Researcher: A tryptophan near the target's C-terminus stands out at this site, beside strands bearing isoleucines and acidic residues. The target is a DUF1579 domain-containing protein from Saprospiraceae, and the binder is a nanobody, numbered sequentially rather than by an antibody scheme.

Target: MKKEIENKDFQYEYTGAQYSERELLFKGLKPLTGKQLRKLITNKTVYGDYTMGYKFIADIHESGDTEGINHVGSRDFGKWTIDEDANTLQLVWENHWLDTVTRAYEMNGHIEFYDVDTGRWRTSFKIFENWEKE

Starting nanobody: QVQLVETGGGLVQAGGSLRLSCAASGNNTNFNVMGWYRQAPGKQRELVAAIFRNGVTFYADSVQGRFTISRDNAKNAVYLQMNSLTPEDTAVYFCNAPENRRGPFADGSLYWGQGTQVTVSS

Predicted complex (target, then binder):
Amino acid sequence: MKKEIENKDFQYEYTGAQYSERELLFKGLKPLTGKQLRKLITNKTVYGDYTMGYKFIADIHESGDTEGINHVGSRDFGKWTIDEDANTLQLVWENHWLDTVTRAYEMNGHIEFYDVDTGRWRTSFKIFENWEKE
Amino acid sequence: QVQLVETGGGLVQAGGSLRLSCAASGNNTNFNVMGWYRQAPGKQRELVAAIFRNGVTFYADSVQGRFTISRDNAKNAVYLQMNSLTPEDTAVYFCNAPENRRGPFADGSLYWGQGTQVTVSS
Repeated sequence: MKKEIENKDFQYEYTGAQYSERELLFKGLKPLTGKQLRKLITNKTVYGDYTMGYKFIADIHESGDTEGINHVGSRDFGKWTIDEDANTLQLVWENHWLDTVTRAYEMNGHIEFYDVDTGRWRTSFKIFENWEKE
Repeated sequence: QVQLVETGGGLVQAGGSLRLSCAASGNNTNFNVMGWYRQAPGKQRELVAAIFRNGVTFYADSVQGRFTISRDNAKNAVYLQMNSLTPEDTAVYFCNAPENRRGPFADGSLYWGQGTQVTVSS
């Protein structure tokens, strides 16, 4: 029997990228517009995955601020910016958790983010809870 | 300006329980994430538990299943129920909240309490 109890807030499975961006396009998916993405993520607490096997919980505040905790107890603060002309989300973290500019795709209730320059998967937002106060 | 005051520390036998409280006062007390940290002598301060305004929680592996964080947003308070205590839990416990600036976190921009000593005897 394990001597430690796994953190219950991270009991969802790390899945990483299930599809390449090319595969999503073959399925007929198109990137979300910046306006669609803003509506979906603003003032949410999101649970998700990012690279290297990490799971996270983060607040996406309408001010452009984000604050998160990952499954190993690391904490970070950062900025998120949506460019509605380019339909991209930019993330910049103080401790460089995941600095990226991405296109977003909605898939099976998740939002999957792919780097605009390389097309590589960077992060998924999988569970969304409302931030109770704005 | 915000002040955080921790209470509830003390001396307890191994296997015992304590409940820590942290009250926030002042302006702008709508904190996104509040947390409890602890620092044992000669060690770095470590995150013990955190709670988001919507009730989502995080626990360090060493306390998972034994400690419960909760908050009362109307009272601007955060609590840490500590059960099944062991001598390894001995530390000064601090509550914190980020300053209500929604930018990058900088040194001294978190509000910290003065700390409350928890000592667990074997």

Modeller: That is target Trp131, which meets binder Asn32 and Arg53. Nearby, Phe52 and Val56 of the binder's CDR2 loop cover target Thr45 and Ile57. All structures and binding effects here are predicted, not measured. Each variant is compared with the reference, the best design so far.

Researcher: What does T57A+Y59F+P98G do?

Modeller: Predicted binding is improved, making this the reference. The pose shifts: binder Ala57 touches target Asn7 and forms a backbone hydrogen bond with Lys8. Binder Phe59 trades a backbone bond to target Asn7 for packing against Asn7 and Asp9. Position 98 leaves target Phe77, while binder Arg19 gains a salt bridge to target Glu4. No mutation can be credited alone.

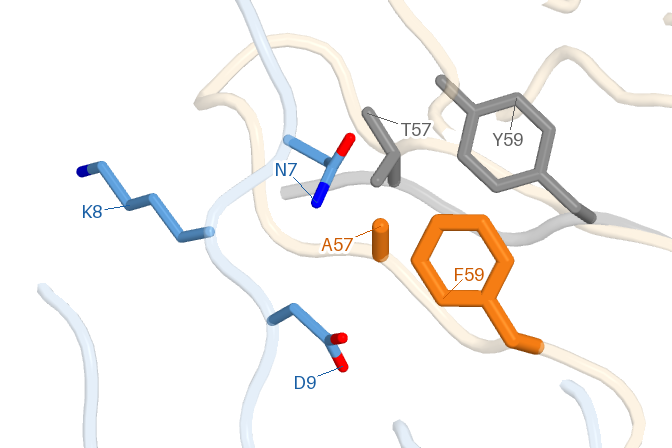
T57A+Y59F, with old side chains gray, new ones orange, and target Asn7, Lys8 and Asp9 blue. Each close-up shows one of several predicted models, with close polar atoms joined by dashes; only those that persist from model to model count as bonds in the text.

Researcher: And F58I on top of that?

Modeller: It is a better predicted binder and becomes the reference. Isoleucine keeps the ring's contacts with target Ile57, Ile69 and His71, dropping Lys55 and Asn70. Binder Arg53 gains a salt bridge to target Glu134, though Ala57 loses its backbone bond. A compact, branched hydrophobe may fit the target's isoleucines more neatly.

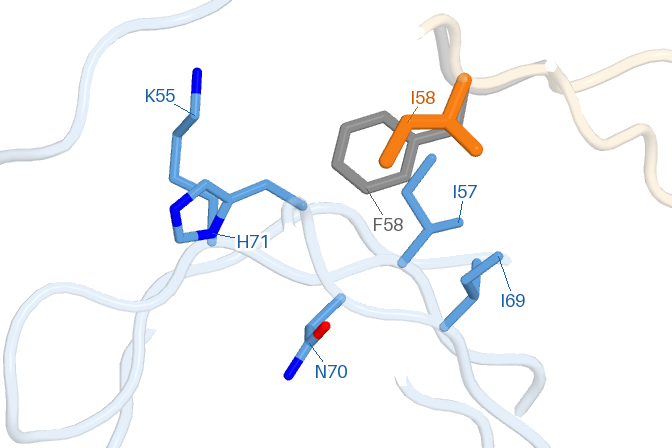
F58I with target Lys55, Ile57, Ile69, Asn70 and His71.

Researcher: How about V33R+A57Y+I58T?

Modeller: It is far less likely to bind, by the model, and cannot be placed reliably. Previously, Val33 met target Glu67 and Arg75, Ala57 met Asn7, and Ile58 met the isoleucines. Crowding or lost hydrophobic packing could be responsible.

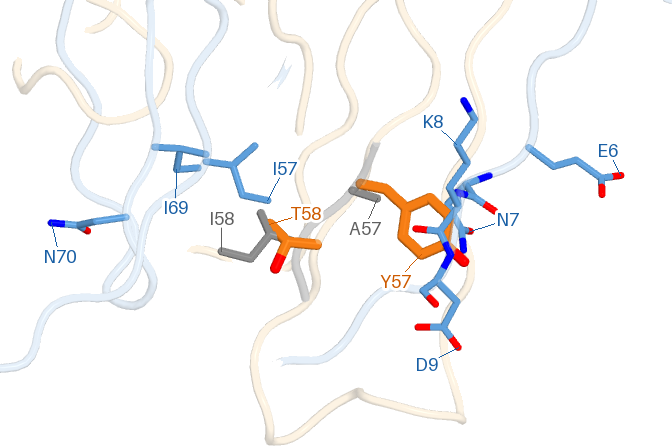
A57Y+I58T overlaid on the reference pose, near target Asn7, Ile57 and Ile69.

Researcher: What happens with G108L, in CDR3?

Modeller: Predicted binding is greatly reduced. Glycine's backbone hydrogen bond to target Glu94 gives way to leucine packing against Phe77, and binder Arg102 leaves target His61. The loop may need glycine's small size or flexibility.

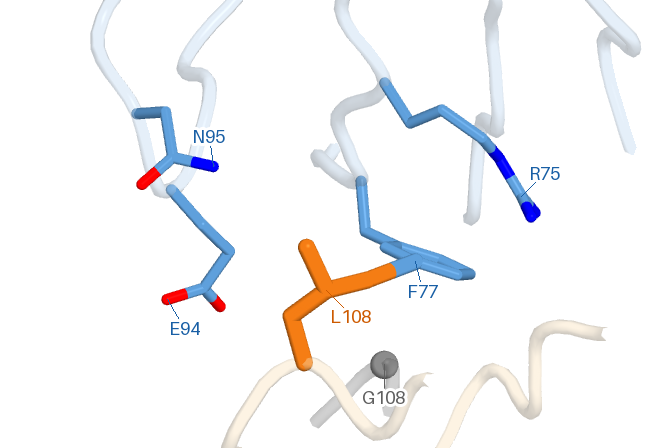
G108L with target Arg75, Phe77, Glu94 and Asn95.

Researcher: And R102S, in the same loop?

Modeller: It is a much poorer predicted binder. Arginine lies against target His61, whereas serine finds no lasting partner, probably because it is too short.

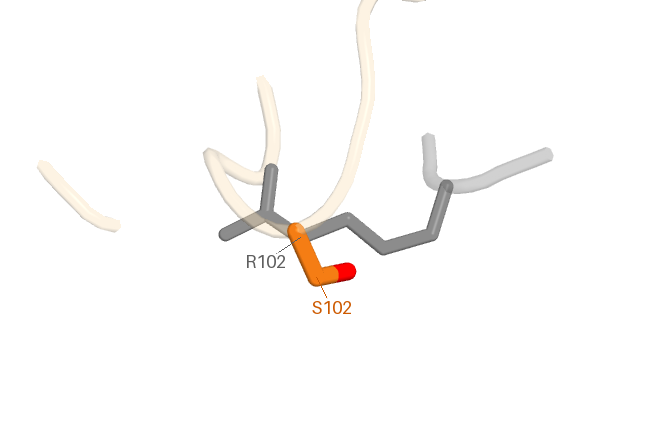
R102S, with the earlier binder overlaid on the new pose.

Researcher: What about G55H+G98R+N100S?

Modeller: It is inferior by the score. In a different pose, Arg98 forms salt bridges with target Asp59 and Glu67, and Ser100 hydrogen-bonds to Asp59, replacing glancing contacts. However, Gly55's backbone bond to target Lys8 disappears. New polar contacts apparently need not compensate for a rearranged interface.

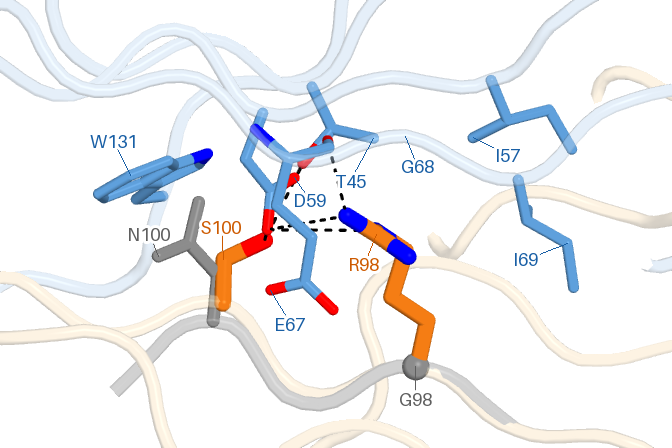
G98R+N100S near target Asp59, Glu67 and Trp131, with the earlier binder overlaid on the new pose.

Researcher: How does N32Y+N54S+N100S fare?

Modeller: Predicted binding is reduced. In CDR1, position 32 exchanges hydrogen bonds to target Asp59 and Glu67 for contact with His61. Ser54 keeps the bond to target Thr45 but loses those to Lys8 and Asn130, while Ser100 meets target Asp65. The lost bonds plausibly outweigh the new packing.

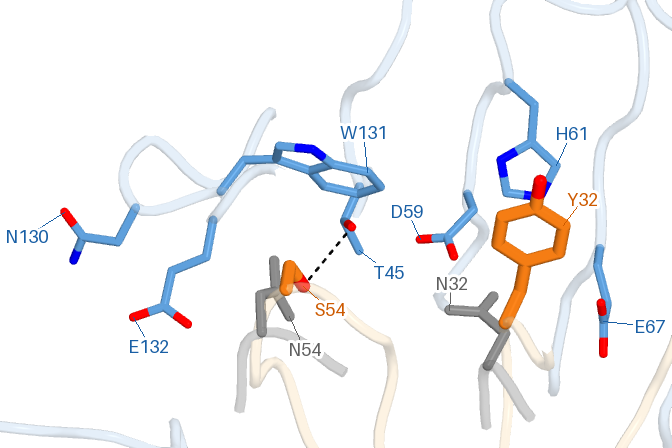
N32Y+N54S with target Thr45, Asp59, His61, Glu67 and Asn130.

Researcher: What of F52I+R102N+S109W?

Modeller: This is a poorer predicted binder. Phe52 spans target Thr45, Ile57, Ala58, Asp59 and Ile69, but isoleucine reaches only Thr45. Neither Asn102 nor Trp109 holds a contact. Losing the broad ring may matter, although arginine goes too.

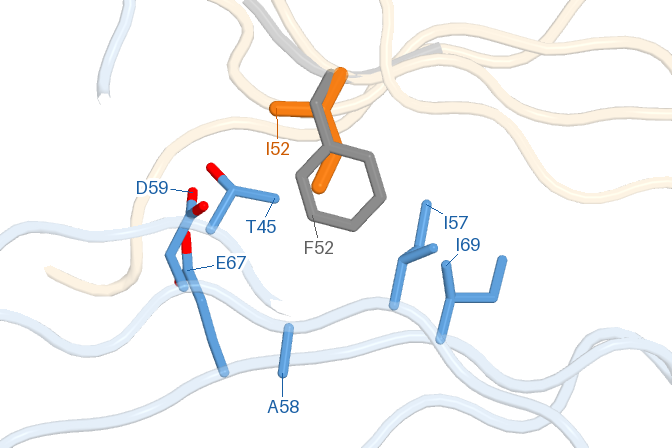
F52I with target Thr45, Ile57, Ala58, Asp59 and Ile69.

Researcher: And F52L+N54D+L110M?

Modeller: By the model, it is much less likely to bind. The pose moves, with Leu52 leaving the ring's patch for target Phe128. Asp54 retains only the backbone bond to target Lys8, perhaps because its side chain cannot donate hydrogen bonds as asparagine does. Met110 keeps target Arg75 but loses Phe77.

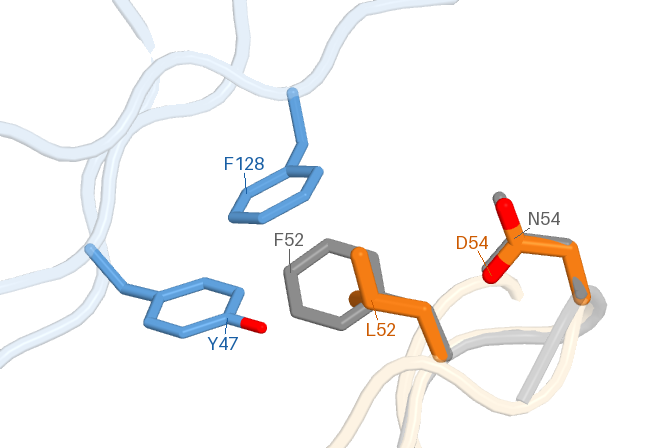
F52L+N54D near target Tyr47 and Phe128, with the earlier binder overlaid on the new pose.

Researcher: What does S109E do?

Modeller: It reduces predicted binding. Serine grazes target Phe77, glutamate has no steady partner, and binder Arg53 loses its salt bridge. Extra negative charge may suit this acidic site poorly, but the local contacts show no clear cause.

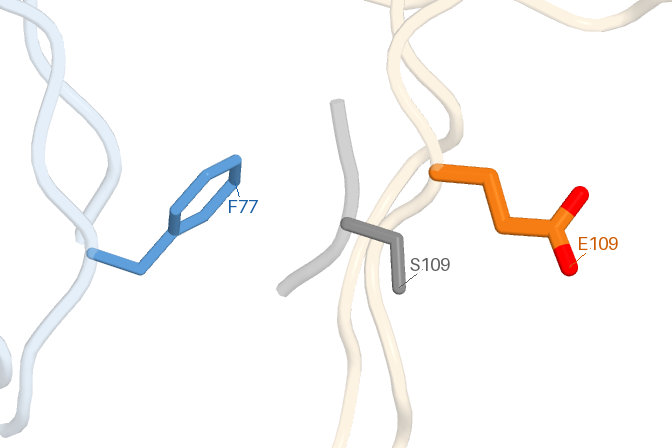
S109E with target Phe77.

Researcher: How about R53Q+D107E+L110F?

Modeller: By the score, it is far inferior. Gln53 cannot keep the salt bridge to target Glu134, and Glu107 loses contact with the like-charged target Glu94. Phe110 preserves leucine's contacts with target Arg75 and Phe77. The missing bridge is a suspect, though not isolated here.

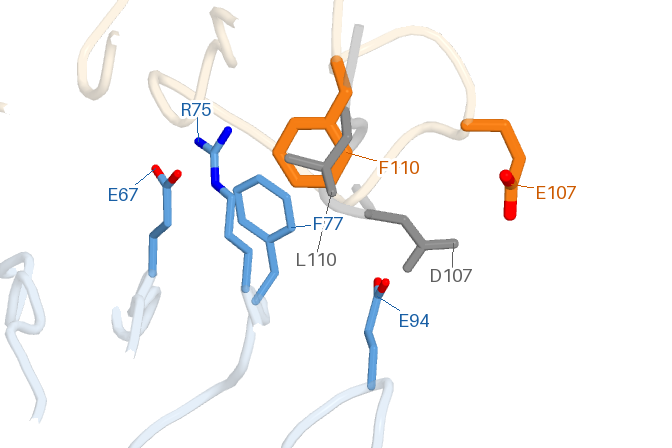
D107E+L110F with target Glu67, Arg75, Phe77 and Glu94.

Researcher: And R53T alone?

Modeller: Predicted binding is sharply reduced. Threonine merely brushes target Ile5, and the bridge to Glu134 is gone. Both neutral replacements are consistent with a preference for a long, positive side chain.

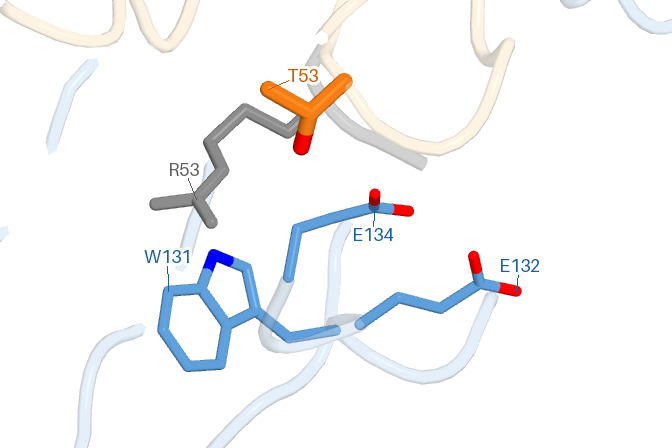
R53T with target Trp131, Glu132 and Glu134.

Researcher: What comes of V56E+G108L+L110W?

Modeller: It is a far poorer predicted binder, with no dependable pose. Val56 sits against target Thr45, Tyr47, Ile57 and Glu129, where glutamate would probably bury a charge beside another acid. But G108L is already very costly alone, so the effects of Glu56 and the bulkier Trp110 remain uncertain.

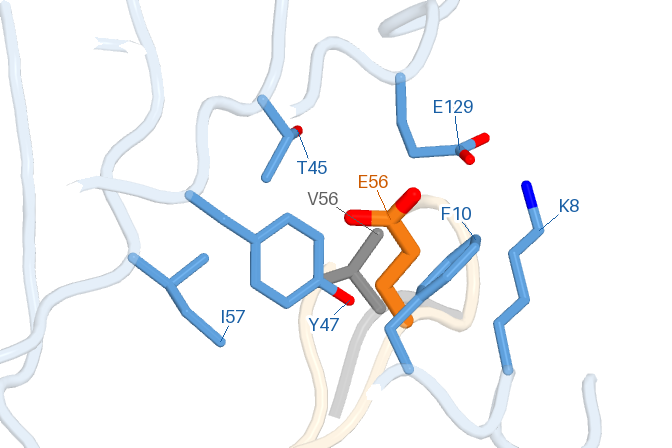
V56E overlaid on the reference pose, near target Thr45, Tyr47, Ile57 and Glu129.

Researcher: What about G98Y+G103A+S109H?

Modeller: It is much less likely to bind, by the model. Ala103 loses glycine's backbone bond to target Lys79, Tyr98 only skims target Arg75, and His109 holds no contact. The added bulk may disturb CDR3 without supplying useful packing.

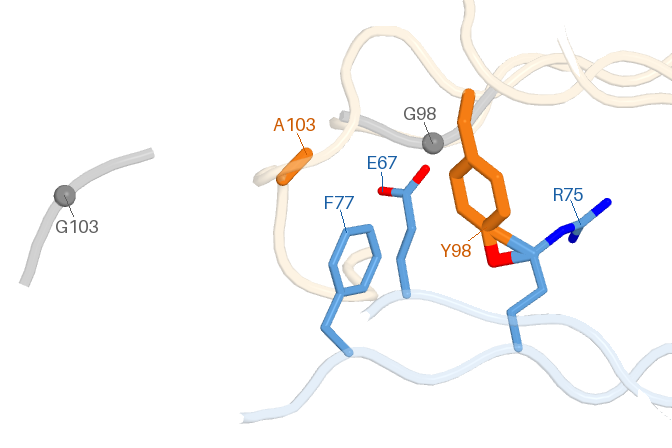
G98Y+G103A with target Glu67, Arg75 and Phe77.

Researcher: How does I58R fare?

Modeller: It is far inferior by the score, and no convincing pose emerges. Isoleucine's place against target Ile57, Ile69 and His71 presumably suits a long, charged side chain badly.

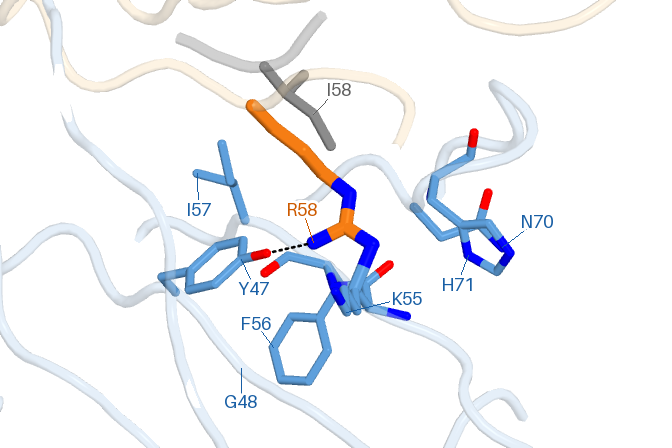
I58R with target Lys55, Ile57, Asn70 and His71.

Researcher: And N32D+F52L+I58L?

Modeller: Predicted binding is reduced. Asp32 loses the hydrogen bonds to target Asp59 and Glu67, plausibly through repulsion, and Leu52 keeps only target Ile57. Leu58 spreads further, adding target Tyr47, Lys55, Phe56 and Asn70, but binder Arg53 loses its salt bridge.

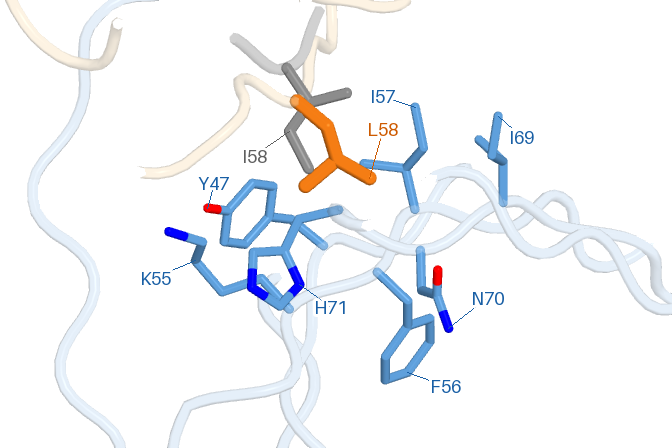
I58L with target Tyr47, Phe56, Ile57, Ile69 and His71.

Researcher: What does E99L do?

Modeller: It gives a better predicted binder, which becomes the reference. Both side chains only graze target Phe77 from CDR3, so their contacts do not explain the gain. Removing a negative charge near an acidic surface is one possible reason.

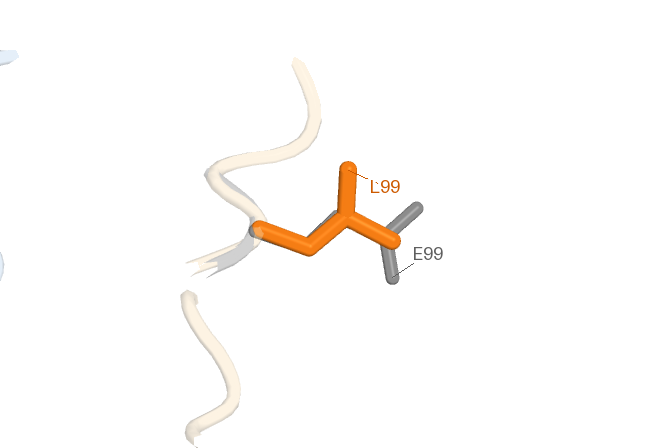
E99L in close-up, with no target residue near enough to draw.

Researcher: Which design is best overall?

Modeller: The one carrying T57A+F58I+Y59F+P98G+E99L. It is far superior to the start by the score, and its interface is confidently predicted.

Its sequence: QVQLVETGGGLVQAGGSLRLSCAASGNNTNFNVMGWYRQAPGKQRELVAAIFRNGVAIFADSVQGRFTISRDNAKNAVYLQMNSLTPEDTAVYFCNAGLNRRGPFADGSLYWGQGTQVTVSS

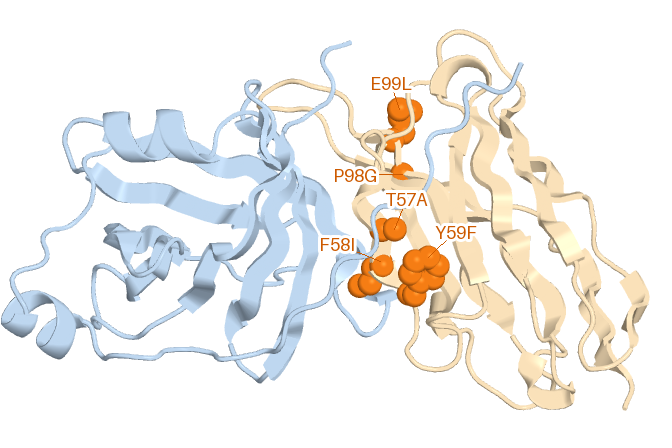
The whole final complex, with the target pale blue, the binder pale orange and the changed side chains as orange spheres.

Researcher: So what does this target want from a binder?

Modeller: The predictions favor a hydrophobic CDR2 face over target Thr45, Ile57 and Ile69, with an aromatic ring at binder position 52 and compact, branched side chains at 56 and 58. Around it, they favor neutral amides: binder Asn32 for target Asp59 and Glu67, and binder Asn54 for target Thr45 and Asn130. Binder Gly55, Ala57 and Phe59 hold target Asn7 and Lys8. Much of this rests on combined mutations.

Single mutations support Ile58, Leu99, Arg102 against target His61, and Gly108 bonding to target Glu94. They also support Arg53, although its salt bridge is not among the final design's contacts. Binder Leu110 covers target Arg75 and Phe77.

The predictions argue against charges in the hydrophobic patch, extra acids on the binder, shortening Arg53 or Arg102, and enlarging the CDR3 glycines.